# Design review of a minibinder against RuvC

The target was the crossover junction endodeoxyribonuclease RuvC from Actinomycetota.

Target sequence: MRVLGIDPGLTRCGLGVVDGRAGRASMVAVGVVRTPADAEPAQRLIFLETELGAWMDRFSPEVVAVERVFADTNVTSVMTTAHATAIALLTAGKRGIPVVFHTPTEVKAAVTGSGRADKAQVTVMVTRILKLAEAPRPADAADALALAICHLWRGAATARLEALARAGAR

Starting binder sequence: SEMEKIIFGEDGKVSQDEFRRRLEKQADKEALKKLKAGKDTPKEAIEKVINMINRFMIMFIMRNQ

Structure prediction before any mutation:
């Protein structure tokens, strides 16, 4: 299964493409889309849509995984993240690619074993899981890869155990 | 722990395919046990087993670095 992880943002949007299944993962691609904070807002969104579309067309992911946004003390950041998330949804929707959301807690638990891990721990584990020579940079790129791994590992396990629960209920 | 010994073996050397097979077998057992106990909803039981699976995957990766 191939998953494109998107860590949404307008200034920096992390992208990670991972091939694998439960217990196995390999990196296909990693990157960051950047737009200047002082550029025209519509042009920032157009550029992001173009780049996300190019990634989806080039790598043909079966699923796009996006981090679920929570309102917190940083309202301005939440708004720009929501705009980037909307572009990711639109871009994937135009191509018939399903989008799934994962919480930061789910991603941390999947990659490190602890839902309360810090960013450094996530980056170390992403580097080890994907057998990378060097840690991905910037942190947004590592977060996008972690999101893809999270979907690969949780999706299959959830489906299997739900099927088992239905069979056991008879 | 007992489950750790079952999944990794006495010497702790296990191939990725055998690790996955053993982990799936233990995960199925744990899920059925929790469902029979009736203490958790099915969704809660499944989430707990998924968290267990993730912890063992991390242990396997850490041992094979």
């Amino acid at each position: 299964m191939r998953v494109l992880g998107i860590d949404p943002g307008l200034t920096r949007c992390g992208l990670g493409v991972v091939d694998g299944r439960a217990g196995r993962a390999s990196m296909v691609a990693v990157g960051v889309v950047r737009t200047p904070a002082d550029a025209e807002p519509a042009q920032r969104l157009i550029f992001l849509e173009t780049e996300l579309g190019a990634w989806m067309d080039r790598f043909s992911p079966e699923v796009v995984a996006v981090e679920r946004v929570f309102a917190d003390t940083n309202v301005t950041s939440v708004m720009t993240t929501a705009h980037a998330t909307a572009i990711a949804l639109l871009t994937a929707g135009k191509r018939g690619i399903p989008v799934v959301f994962h919480t930061p807690t789910e991603v941390k638990a999947a990659v490190t074993g602890s839902g309360r891990a810090d960013k450094a721990q996530v980056t170390v584990m992403v580097t080890r899981i994907l057998k990378l020579a060097e840690a991905p940079r910037p942190a947004d790129a590592a977060d996008a890869l972690a999101l893809a791994i999270c979907h690969l590992w949780r999706g299959a396990a959830t489906a299997r155990l739900e099927a088992l629960a239905r069979a056991g209920a008879r | 722990s007992e489950m750790e010994k079952i999944i990794f073996g006495e010497d702790g050397k296990v191939s990725q395919d055998e690790f996955r097979r053993r982990l799936e077998k233990q995960a199925d057992k744990e899920a059925l046990k929790k469902l029979k106990a009736g203490k958790d909803t099915p969704k809660e039981a499944i989430e707990k087993v998924i968290n267990m699976i993730n912890r063992f995957m991390i242990m396997f990766i850490m041992r094979n670095q």

All structures and binding outcomes described here were computed, and would need experiments to confirm them.

1. The first candidate, I46F, was a poorer predicted binder than the start. On the binder's third helix, I46 lay against target L161 and E162. The phenylalanine kept both and reached target A165, but binder L35 lost its own contact with that alanine. The ring may have competed with a neighbor for surface that was already covered. The start remained the working design.

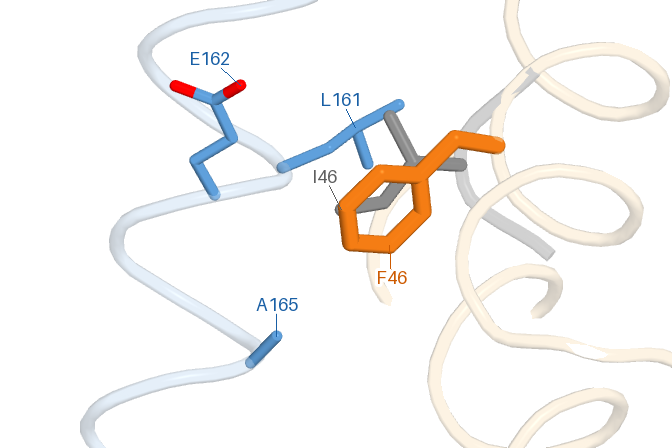
I46F beside target L161, E162 and A165, with the old side chain in gray, the new one in orange and target residues in blue. Dashes in these pictures mark polar contacts in a single prediction; the discussion ignores those that don't recur across predictions.

2. I50L scored above the start. In the third helix, isoleucine had touched target R154 and T158, and leucine added A157 and L161 along the same target helix. Binder E24 also gained a salt bridge to target R160. Moving the side chain's branch outward may have improved the fit in this background, although the gain could also have come from adjustments elsewhere. I50L was carried forward.

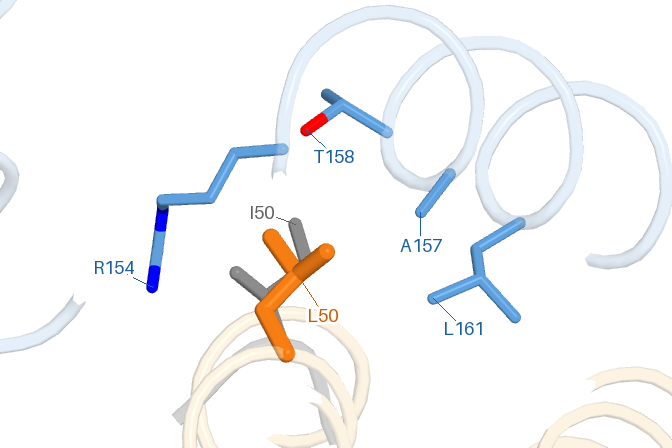
I50L with target R154, A157, T158 and L161.

3. I61S was predicted to be beneficial and joined the working design. Near the end of the third helix, isoleucine had contacted target G23, I129 and W153, whereas serine touched only W153. Meanwhile binder M57 reached target G23, binder Q16 met target R21, and binder N54 formed a hydrogen bond to the backbone of target W153. A smaller residue plausibly let the surrounding surfaces settle together.

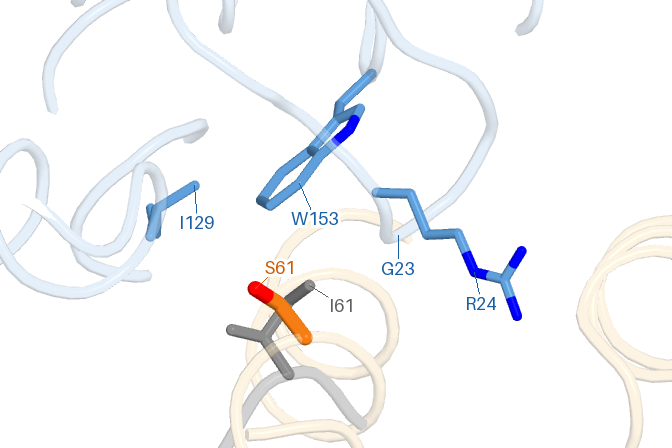
I61S among target G23, R24, I129 and W153.

4. The pair Q16Y/Q65Y scored far below the working design. On the binder's second helix, Q16 had rested against target R21 and R24 and hydrogen-bonded to the backbone of A22. Tyrosine exchanged all of this for contact with target G23. At the binder's C-terminus, Y65 touched target K131 just as glutamine had. The contacts made position 16 the likelier cause, but this candidate did not separate the mutations.

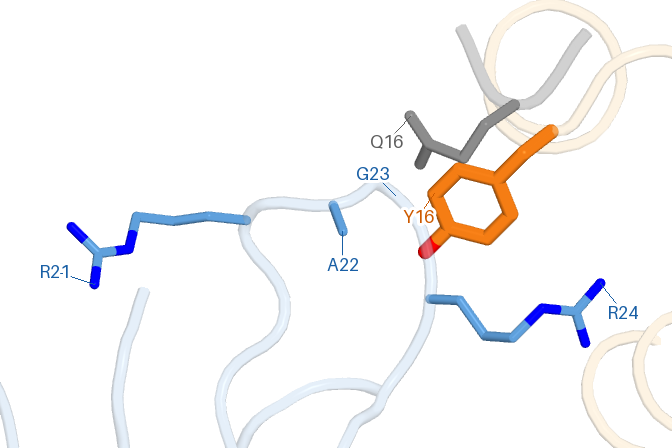
Q16Y beside target R21, A22, G23 and R24.

5. Q65E was predicted to be neutral and was not adopted. The terminal residue gave up its contact with target K131 and only grazed target R24, which binder Q16 no longer touched. The terminal contact with K131 therefore seemed dispensable, as often happens at a mobile chain end.

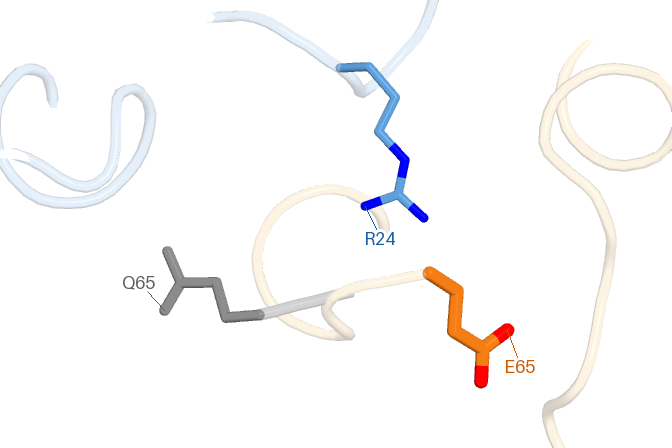
Q65E near target R24, with the old binder laid onto the new pose.

6. With A31L/N54S, the candidate was expected to be a stronger binder. In the second helix, A31 had scarcely reached target L161, while leucine spanned the nonpolar patch of L161, L164 and A165. In the third helix, S54 kept asparagine's contact with target A110 and its hydrogen bond to R154, but lost A109 and the bond to the W153 backbone. Burying more of the patch was a plausible source of the gain, though neither mutation was tested alone. Both entered the working design.

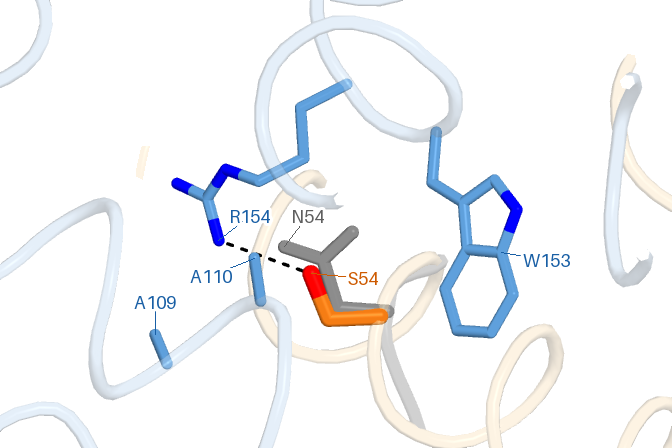
N54S with target A109, A110, W153 and R154.

7. E47G scored about level with the working design. The glutamate, on the third helix, had only brushed target T105, and glycine made no lasting contact. There was apparently little to lose at the interface, and glycine's usual cost to a helix did not show in the outcome. E47 was retained.

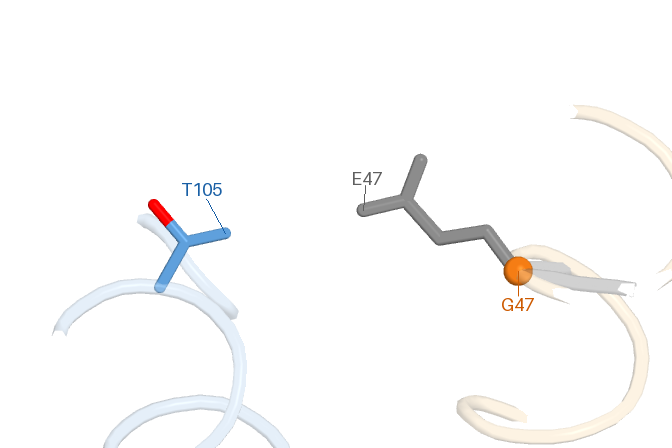
E47G near target T105.

8. Q16W/M62W was predicted to be harmful. W16 lay against target A22 and G23, without glutamine's hydrogen bonds to R21 and the A22 backbone, and the salt bridge from binder D17 to target R21 disappeared. Late in the third helix, W62 touched target M125 and R128, where methionine had touched R128 and I129. Either bulky replacement could have contributed, and neither was kept.

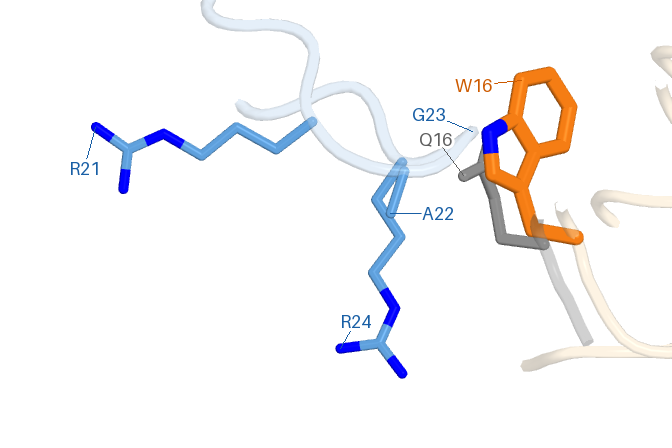
Q16W beside target R21, A22, G23 and R24.

9. Q16K on its own gave a poorer predicted binder. Lysine touched only target G23 and made neither of glutamine's hydrogen bonds. Binder D17 lost its salt bridge, and binder M57 lost contact with target A22 and G23. A positive charge was probably ill suited to a site flanked by target R21 and R24, and lysine lacked the amide's ability both to donate and to accept hydrogen bonds.

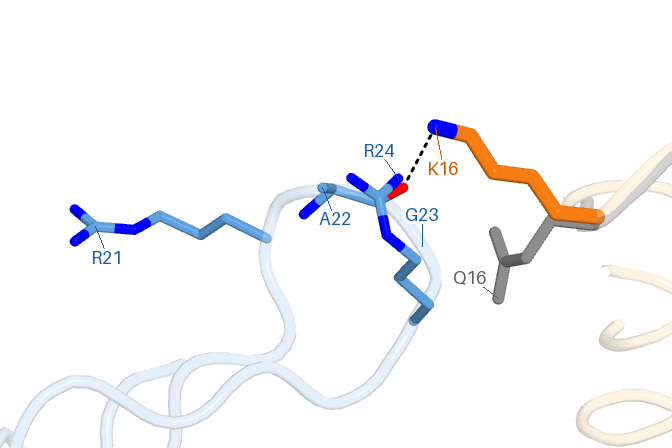
Q16K with the target segment from R21 to R24.

10. R55V was predicted to be harmless, but offered no gain and was left out. Arginine and valine alike made only glancing contact with target G113 from the third helix, which suggested a peripheral position. Binder Q65 lost its contacts with target K131 and the R128 backbone at no evident cost.

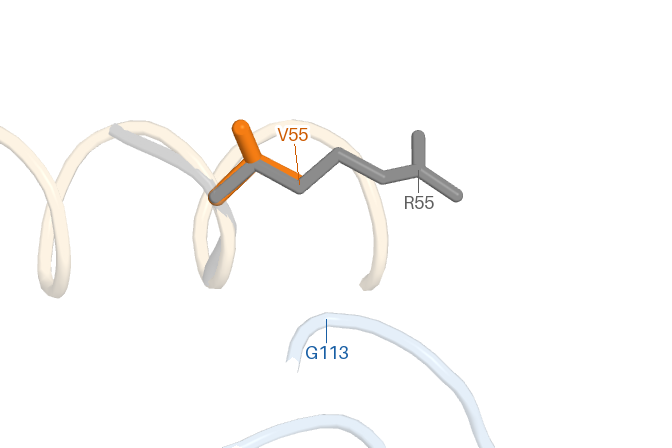
R55V near target G113.

11. D28P/S54K was expected to be a far weaker binder. On the second helix, D28 had formed a salt bridge with target R160 and leaned on L164, while binder S54 had touched target A110 and hydrogen-bonded to R154. The candidate could not be placed reliably on the target, so its new contacts were unknown. Proline may have disrupted the helix, and lysine may have been crowded or repelled by target R154, but their effects could not be separated.

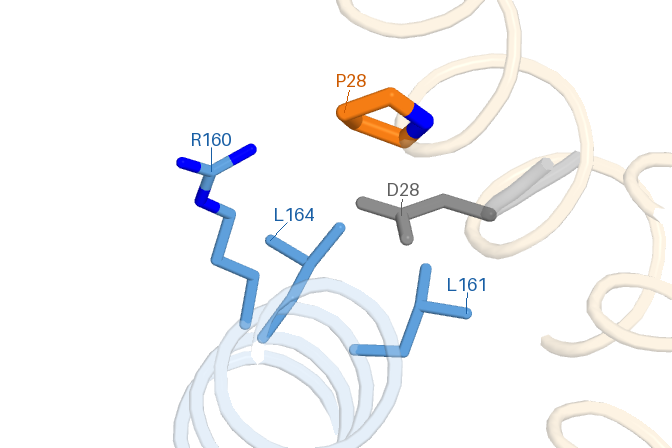
D28P with target R160, L161 and L164.

12. Q16Y/L50I was predicted to be strongly deleterious. Y16 held no stable contact in place of glutamine's network, and binder R20 came away from target A22. I50 reached the same target residues as leucine had, namely R154, A157, T158 and L161. The visible losses thus clustered around binder position 16, and the working design stayed as it was.

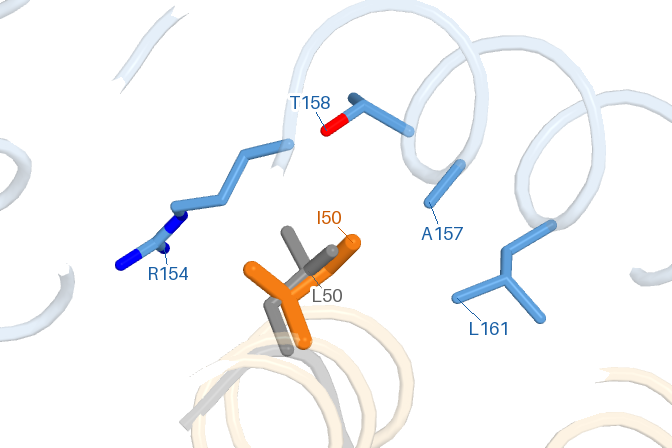
L50I, from the Q16Y/L50I candidate, with target R154, A157, T158 and L161.

13. L50I alone scored about the same as the working design. Isoleucine again matched leucine's contacts, while binder I53 gained target A157 and binder S54 lost target A110. This implicated Q16Y in the previous candidate's large drop. It also suggested that leucine's earlier advantage depended on its surroundings, since either isomer now covered this stretch of target helix. L50 stayed.

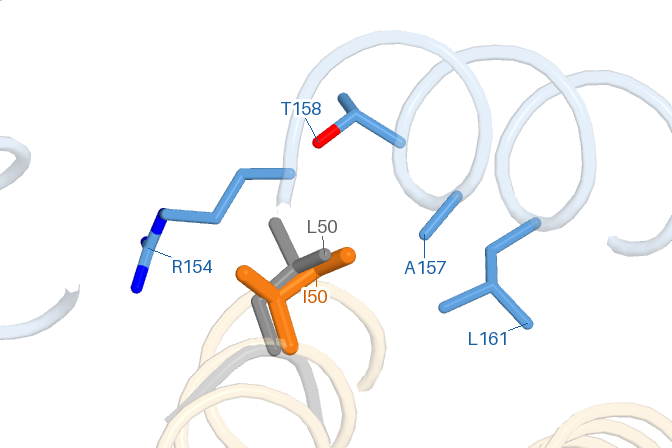
L50I as a single mutation beside target R154, A157, T158 and L161.

14. L32V left predicted binding essentially unchanged and was not taken up. Leucine had reached from the second helix to target L164, which the shorter valine only skimmed. Binder D28 and L31 also contacted that residue, perhaps making full coverage from position 32 unnecessary.

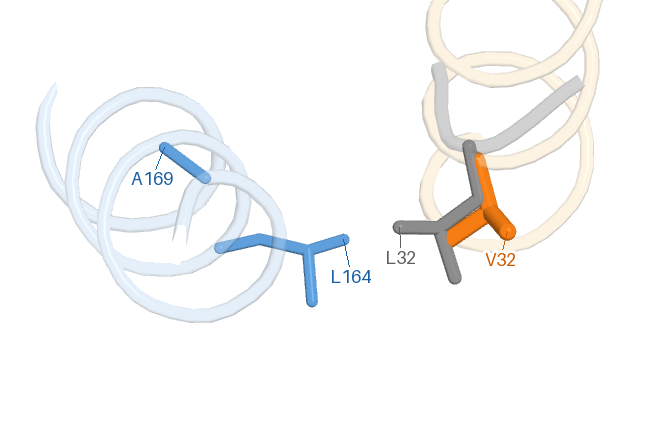
L32V near target L164 and A169.

15. S54Q scored below the working design. Glutamine still touched target A110, but lay against R154 without serine's hydrogen bond, and binder N51 lost its own hydrogen bond to that arginine. A new salt bridge from binder E47 to target R154 evidently did not compensate. The longer side chain may have disturbed a polar arrangement that suited a compact residue.

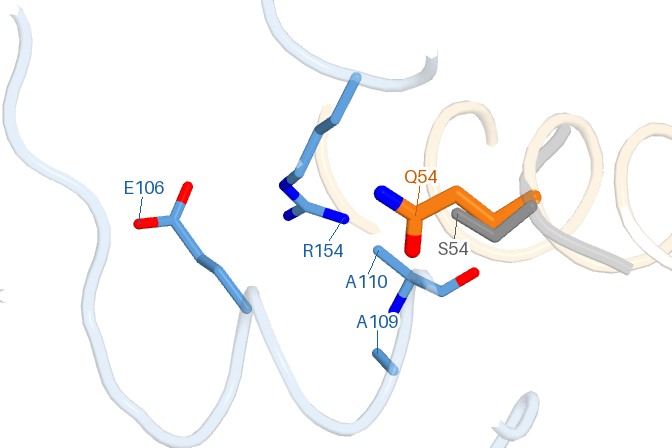
S54Q among target E106, A109, A110 and R154.

16. The Q16E/D28W candidate was a poorer predicted binder. E16 formed a salt bridge with target R24 but lost glutamine's hydrogen bonds to R21 and A22. W28 stayed against target L164 and gave up the salt bridge to R160, which paired with binder E24 instead. Both mutations removed polar interactions, so the decline could not be assigned to either one.

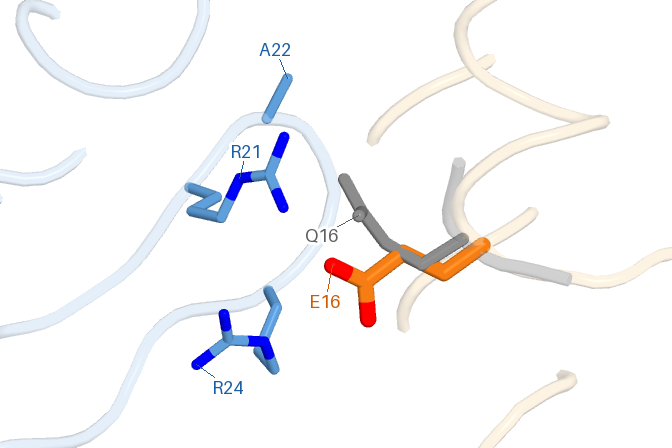
Q16E beside target R21, A22 and R24.

17. S61A was predicted to be neutral. Alanine rested against target W153 as serine had, so the hydroxyl appeared unnecessary. This supported the inference that I61S had helped by reducing bulk. The working design kept serine.

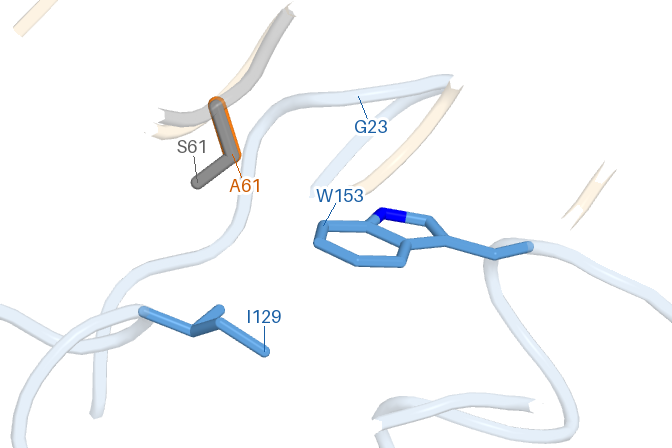
S61A with target G23, I129 and W153.

18. D17E scored on a par with the working design and was not adopted. On the second helix, aspartate had formed a salt bridge with target R21, whereas glutamate found no steady partner. Binder E24 gained a salt bridge to target R160. Either the lost pair contributed little or the new one offset it; the contacts did not settle which.

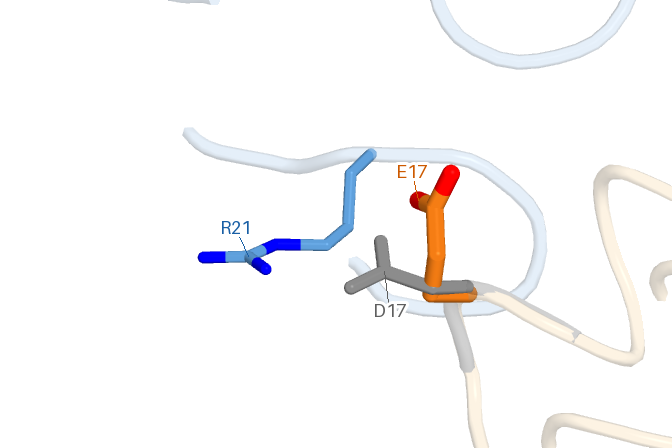
D17E near target R21.

The best design overall carried A31L/I50L/N54S/I61S. It was a far better predicted binder than the start, and its interface was modelled with confidence.

Final binder sequence: SEMEKIIFGEDGKVSQDEFRRRLEKQADKELLKKLKAGKDTPKEAIEKVLNMISRFMIMFSMRNQ

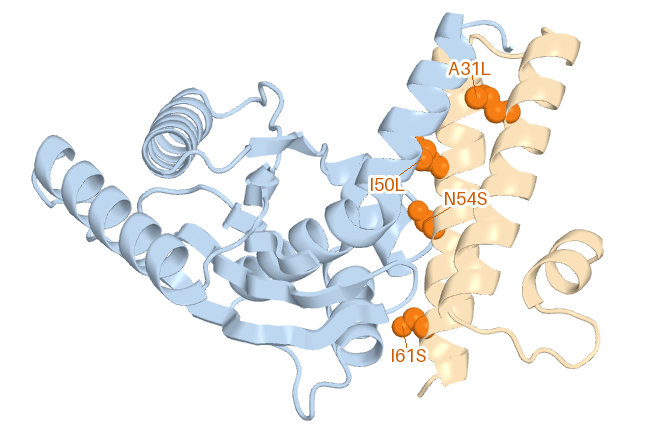
The final complex, with the target in pale blue, the binder in pale orange and the side chains that differ from the start as orange spheres.

The predictions favored aliphatic coverage of the target helix from R154 to A165, supplied by binder L31, L32, L35, I46, V49 and L50. In the final background, position 50 accepted either leucine or isoleucine and position 32 tolerated valine, whereas phenylalanine at 46 had scored below isoleucine in the start. Binder D28 bordered this patch with a salt bridge to target R160, though it was never changed alone. Binder M57, I58, F60 and M62 extended the packing to target A22, G23, V111, T112, R128, I129 and W153, but their individual contributions were not isolated.

At binder position 16, the predictions favored glutamine, hydrogen-bonded to target R21 and the A22 backbone, and every candidate that replaced it scored lower. They also favored a short polar residue at binder position 54, able to hydrogen-bond to target R154, and serine or alanine at 61 against target W153. Binder positions 17, 47, 55 and 65 tolerated the single mutations tried. The choices to avoid, on these predictions, were lysine or tyrosine at 16, a longer side chain at 54, and added bulk at 46 or 61. Proline or tryptophan at 28, tryptophan at 62, and tryptophan or glutamate at 16 remained suspect, having appeared only in pairs predicted to be deleterious.